Variants of a minibinder against a DUF2283 domain-containing protein

The target was a bacterial DUF2283 domain-containing protein.

Target sequence: MQSTTYTYDETSDTLSISFAPGERATGVELTDHIILRINKAERRAIGMTVLDYSLVAQATEIGPRSFPLIGLMELSAEMRELVIDILRREPVNEIVALSAYTPSMSEQIPIIWLHPLTISA

Starting binder sequence: GPPPRYKAVHAWNLLKPDDPDYVKLLVEVYYDPNGPPDHYMVRMPRSDFEEIHAEVLAELEEAGLLDDEDAYNEVLGDKVVARIRANQ

All structures and outcomes came from a model's predictions of the interface, and none was confirmed by experiment.

The first design carried K24L in the binder's second strand, where Lys24 had only grazed target Ser99 and Trp113. Introducing it left the predicted affinity about the same, and the starting design remained the running best. Leu24 still brushed Ser99, and binder Leu15 gained contact with target Ala97. The lysine's charge appeared to contribute little.

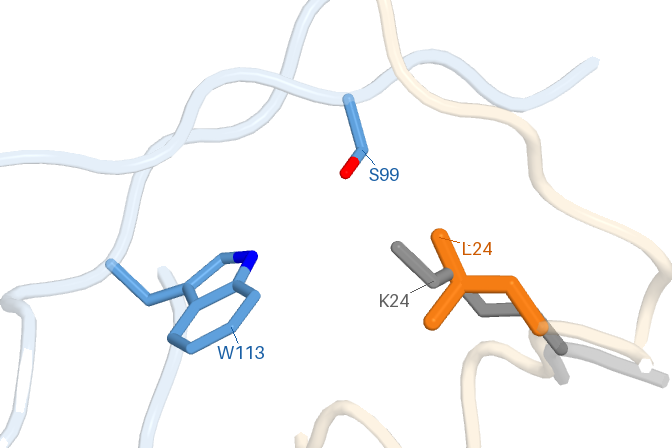
K24L beside target Ser99 and Trp113, with the old side chain in gray, the new one in orange and target residues in blue. Only one of the repeated predictions is pictured each time, with dashes for its possible hydrogen bonds; the discussion ignores those that don't recur across predictions.

N13A shortened a first-strand asparagine that lay in light contact with target Leu98, Ser99 and Trp113. According to the model, the change likely diminished binding greatly. The binder could no longer be placed on the target with confidence. Such faint contacts did not explain the loss, although the amide may have helped to position the strand.

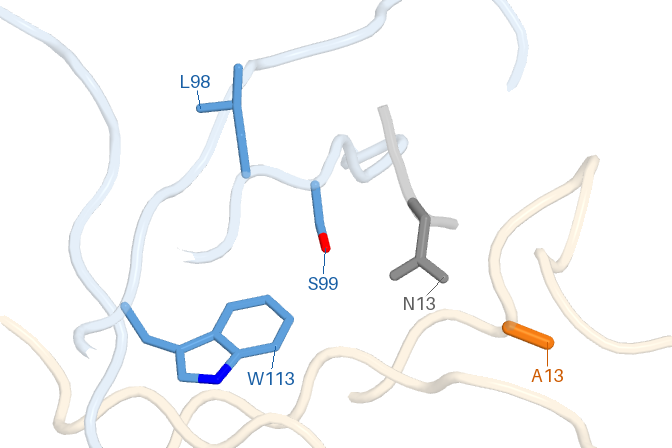
N13A overlaid on the starting design's pose, with target Leu98, Ser99 and Trp113.

R85N replaced an arginine in the binder's second helix that rested against target Glu61 and formed a salt bridge with it. Relative to the running best, predicted binding deteriorated sharply. No reliable bound arrangement emerged, probably because the short, neutral asparagine could not replace the charge pair.

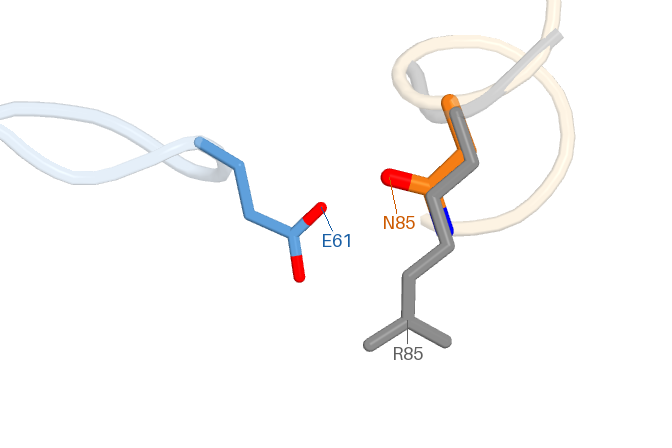
R85N with target Glu61.

L14T altered a binder loop residue that shared a backbone hydrogen bond with target Leu98 and packed against Leu98, Ser99, Ala100 and Pro110. Introducing it lowered the predicted affinity by a large margin and left the binder's placement uncertain. Threonine is smaller, more polar and branched near the backbone, and presumably could not cover this largely nonpolar patch.

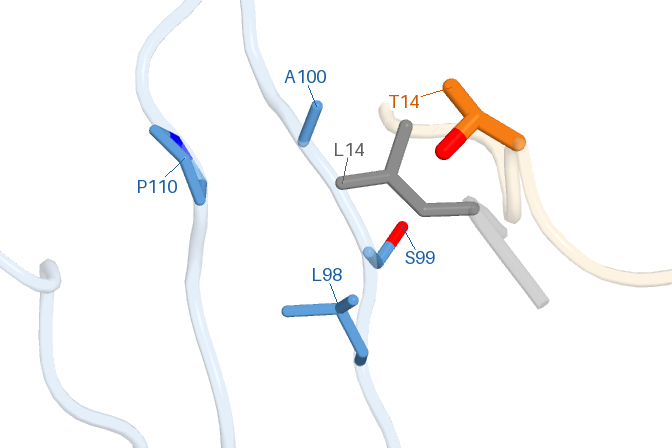
L14T with target Leu98, Ser99, Ala100 and Pro110.

M41I fell in the binder's third strand, where Met41 made a backbone hydrogen bond with target Pro64 and leaned on Trp113. The model indicated that binding likely diminished. Ile41 kept both contacts and added target Ser66 and Ile111, but binder Leu26 lost its packing against Ile111, and binder His39 against both residues. The branched side chain may have gained its contacts at its neighbors' expense.

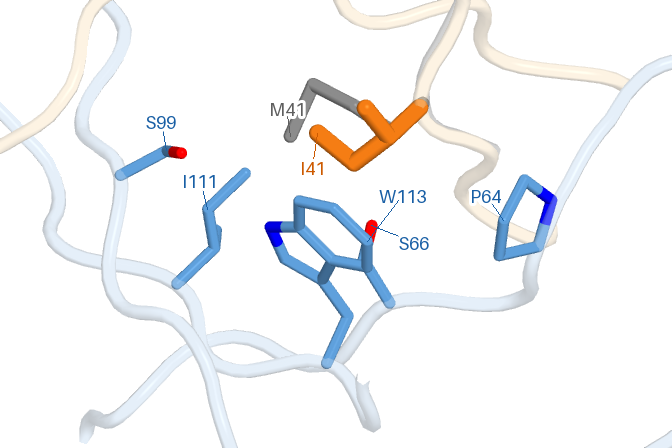
M41I with target Pro64, Ser66, Ile111 and Trp113.

L15G removed a binder loop side chain that lay against target Arg88 and Leu98. Compared with the running best, predicted binding improved, and the change was carried forward. Gly15 retained only a marginal contact with Arg88, so added packing did not account for the gain. Glycine's backbone freedom, or simply the loss of bulk, may have let the loop settle more comfortably.

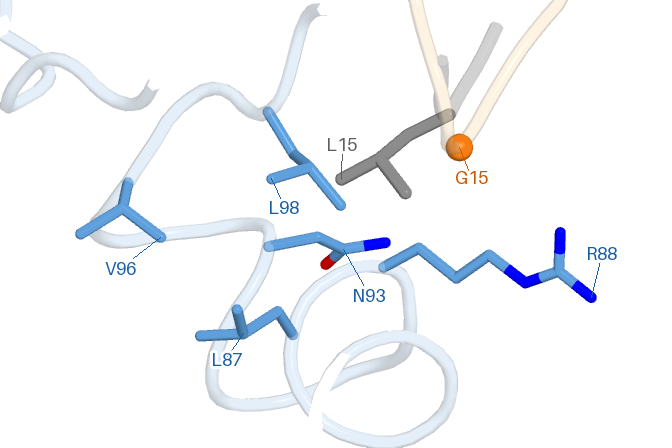
L15G with target Leu87, Arg88, Asn93, Val96 and Leu98.

V9H replaced a first-strand valine that touched target Tyr101. Introducing it raised the predicted affinity, and this design became the running best. His9 kept Tyr101, reached target Pro103 and hydrogen-bonded to the backbone of Thr102. Along the strand, binder His10 gained a backbone hydrogen bond with Thr102, binder Ala11 met Tyr101, and binder Asn13 bonded to target Ser99. Binder Lys24 lost a hydrogen bond to Ser99, and binder Leu14 left target Pro110. The larger, polar ring probably helped the binder and target strands pair over a longer stretch.

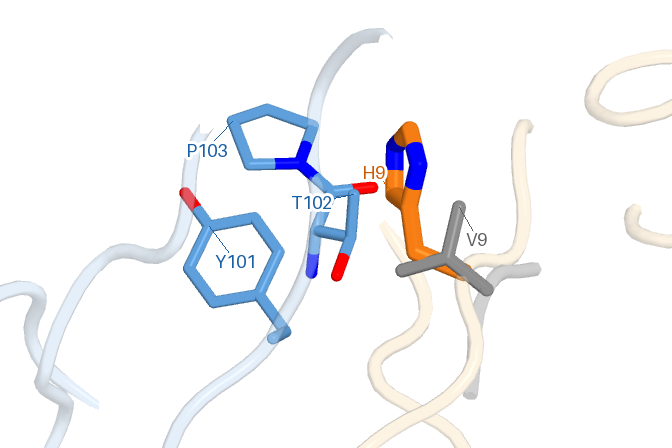
V9H with target Tyr101, Thr102 and Pro103.

M41Q altered the binder methionine that packed against target Trp113 and bonded through its backbone to Pro64 and Ser66. By the model's account, binding likely fell steeply, and no dependable complex was obtained. Glutamine has a similar length but ends in a polar amide. Together with the isoleucine result, this suggested that the site needed a side chain both nonpolar and flexible.

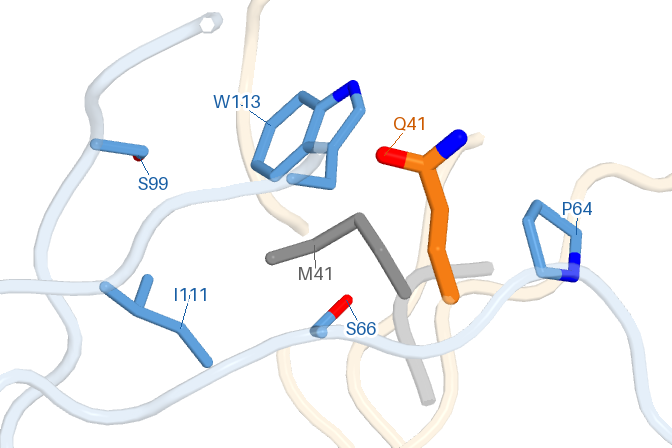
M41Q with target Pro64, Ser66, Ile111 and Trp113.

H10L changed a first-strand residue whose only link to the target was a backbone hydrogen bond with Thr102. Predicted binding stayed level with the running best, and the change was not retained. Leu10 made the same bond, as was reasonable for an interaction that did not involve the side chain.

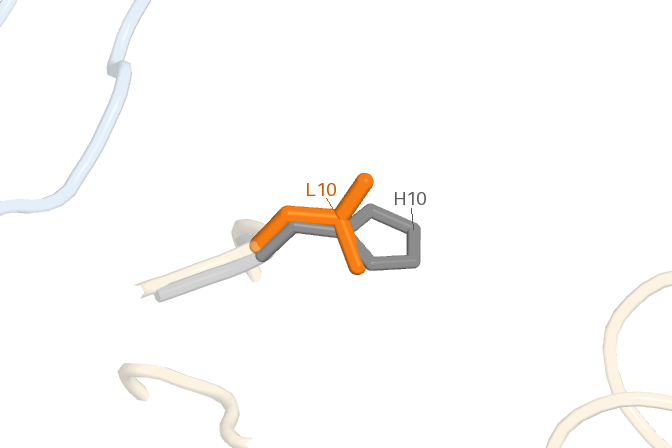
H10L in the binder, with no target residue near enough to be drawn.

Y40F removed the hydroxyl from a third-strand tyrosine that sat against target Thr60, Ile62 and Arg65. Introducing it greatly lowered the predicted affinity. Phe40 kept the same partners, but binder His9 and His10 lost their hydrogen bonds to target Thr102, as did binder Asn13 to target Ser99. Local contacts did not explain this, though the hydroxyl may have helped to set the binder's overall orientation.

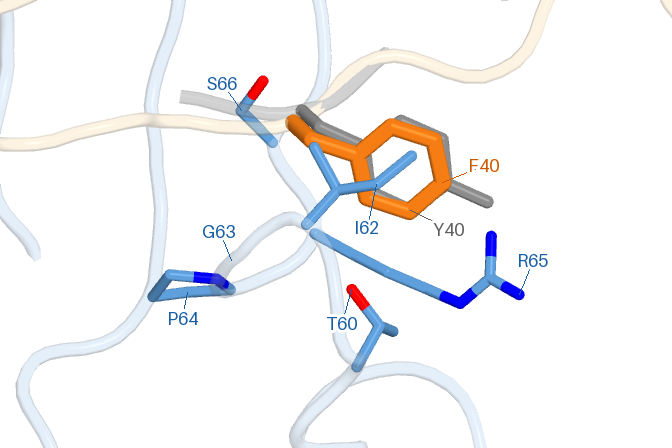
Y40F with target Thr60, Ile62, Arg65 and neighboring residues.

W12M replaced a first-strand tryptophan that shared a backbone hydrogen bond with target Ala100 and covered Ala100, Tyr101, Thr102 and Gln108. The model suggested little or no effect on binding, and the running best stood. Met12 kept only the backbone bond, and the hydrogen bonds from binder His9 and Asn13 also disappeared. Backbone pairing at this position apparently mattered more than the ring's broad packing.

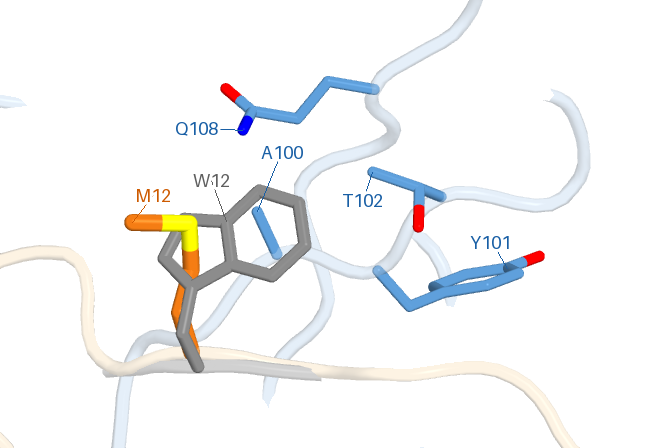
W12M with target Ala100, Tyr101, Thr102 and Gln108.

L14H changed the binder leucine that now packed against target Leu98, Ser99 and Ala100 and bonded through its backbone to Arg88 and Leu98. Against the running best, predicted binding deteriorated. His14 lost the Ala100 contact and the Arg88 bond, and target Ser99 bonded to binder Lys24 in place of Asn13. As with threonine, a more polar side chain seemed to suit this patch less well than leucine.

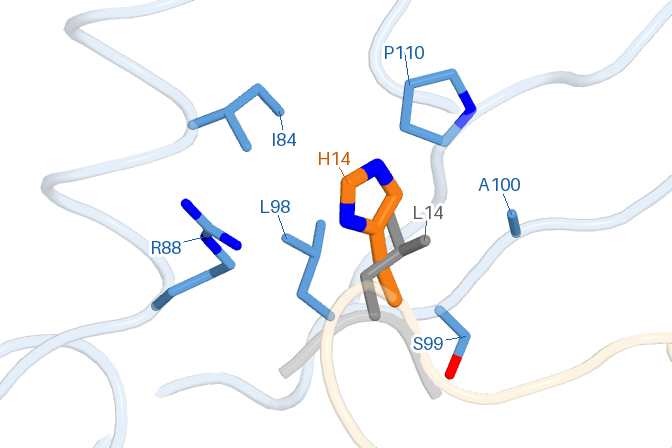
L14H with target Arg88, Leu98, Ser99 and Ala100.

The next design carried H10L+L26V. Binder His10 had paired its backbone with target Thr102, while Leu26, in the binder's second strand, had touched target Tyr101 and Ile111. Introducing the pair raised the predicted affinity, and both changes were carried forward. The new residues kept the same partners. At target Ser66, binder His39 exchanged packing for a further hydrogen bond from its backbone, and binder Met41 did the reverse. Because H10L alone had been neutral, the gain probably depended on L26V, whose smaller side chain may have let the neighboring strand seat better.

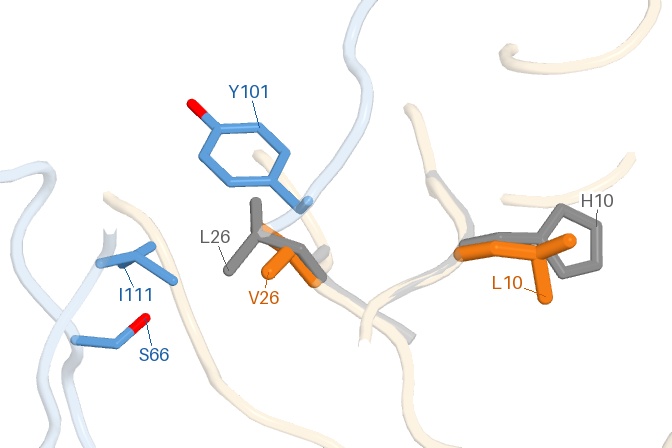
H10L+L26V with target Ser66, Tyr101 and Ile111.

H9V+A11H altered the binder's first strand, where His9 lay against target Tyr101, Thr102 and Pro103, and binder Ala11 against Tyr101. In the model, the pair likely diminished binding severely. Val9 kept those partners and His11 added target Ser99, but binder Leu10 and Leu14 lost their backbone bonds with target Thr102 and Leu98, and binder Trp12 left Tyr101. Extra bulk at position 11 may have pried the strands apart, but its effect could not be separated from the loss of His9.

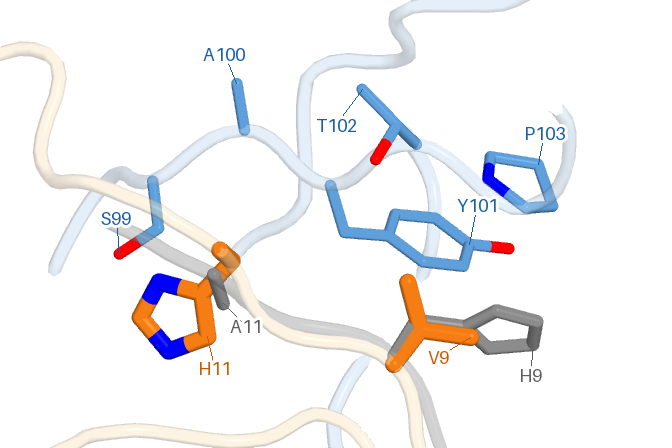
H9V+A11H with target Ser99 through Pro103.

D38N neutralized a third-strand aspartate that packed against target Arg65 and formed a salt bridge with it. Predicted binding remained about equal to that of the running best, which was retained. Asn38 kept the packing without the charge pair, suggesting that this salt bridge was dispensable.

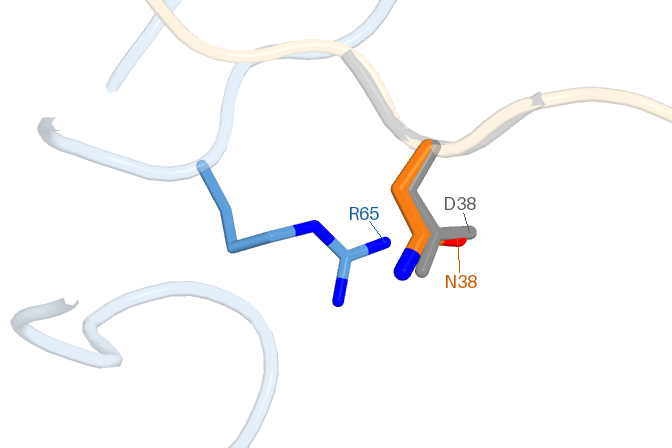
D38N with target Arg65.

K16I replaced a binder loop lysine that only skimmed target Asn93. Introducing it kept the predicted affinity roughly where it was, and the change was not adopted. Ile16 made no lasting contact with the target, so the position probably lay too far out for a nonpolar side chain to help.

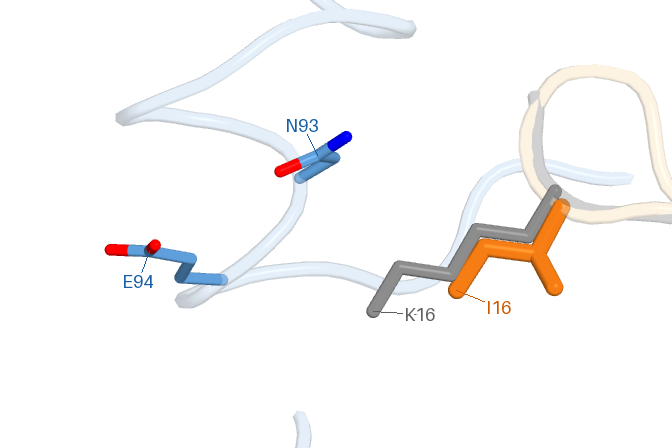
K16I with target Asn93 and Glu94.

V29R placed a long, charged side chain in the binder's second strand, where Val29 had made slight contact with target Ile62. From the model's prediction, it likely had no appreciable effect on binding, and the running best was unchanged. Arg29 touched Ile62 just as lightly and formed no salt bridge with nearby target Glu61, consistent with a peripheral position.

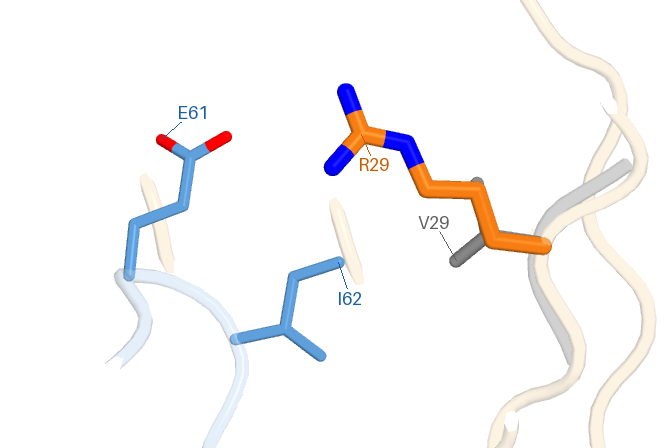
V29R with target Glu61 and Ile62.

V27T+H39A changed binder Val27, which rested on target Ile62, and binder His39, which packed against target Pro68 and bonded through its backbone to Ser66. Relative to the running best, predicted binding deteriorated greatly. Thr27 still met Ile62, and Ala39 kept the backbone bonds but lost Pro68. Target Ile111 passed from binder Val26 to Met41, and binder Leu14 regained target Pro110. A hydroxyl beside the nonpolar Ile62, the uncovering of Pro68, or both may have caused the loss.

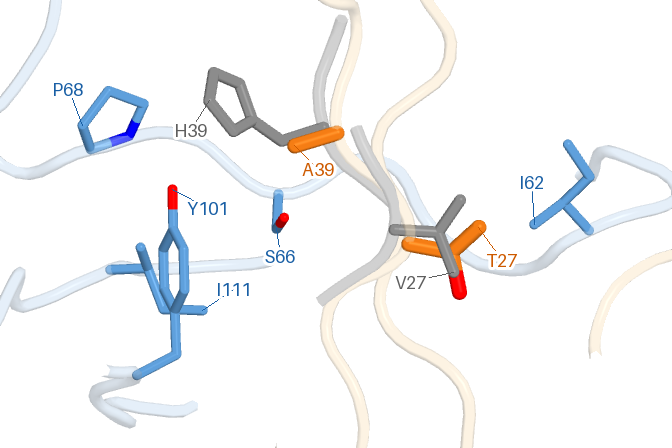
V27T+H39A with target Ile62, Ser66, Pro68, Tyr101 and Ile111.

The best design overall carried V9H+H10L+L15G+L26V. Its interface was modelled with confidence, and its predicted binding was far better than that of the starting design.

Final binder sequence: GPPPRYKAHLAWNLGKPDDPDYVKLVVEVYYDPNGPPDHYMVRMPRSDFEEIHAEVLAELEEAGLLDDEDAYNEVLGDKVVARIRANQ

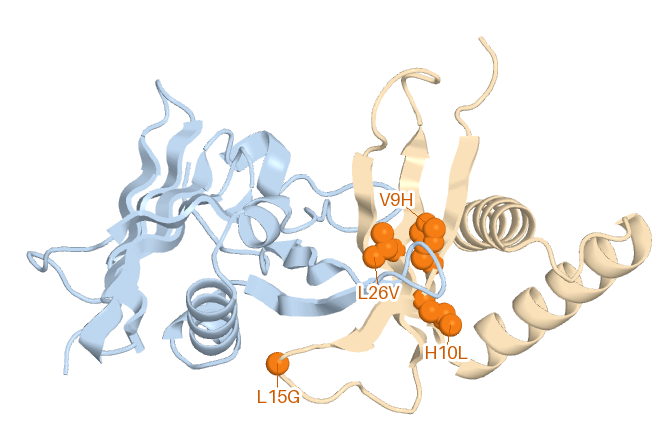
The final complex, with the target in pale blue, the binder in pale orange and side chains that differ from the start as orange spheres.

Taken together, the predictions favored a binder that paired its backbone with two stretches of the target. Along target Leu98 to Pro103, the preferred binder residues were histidine at position 9, a hydrogen-bonding asparagine at 13, a nonpolar leucine at 14 and glycine at 15, probably with a small residue at 11. A compact valine at binder position 26 appeared to suit target Tyr101 and Ile111. Along the target loop from Thr60 to Pro68, the predictions favored binder Tyr40 with its hydroxyl, a flexible, nonpolar Met41, and Arg85 paired with target Glu61. Binder Val27 and His39 were best retained, although they were tested only together.

Binder positions 10, 12, 16, 24, 29 and 38 tolerated the substitutions tried. The predictions disfavored more polar residues at 14 and 41, branching near the backbone at 41, and the loss of the amide at 13, the hydroxyl at 40 or the long, charged side chain at 85. Designs that broke backbone pairing with the target strand fared poorly even when their new side chains kept or added contacts.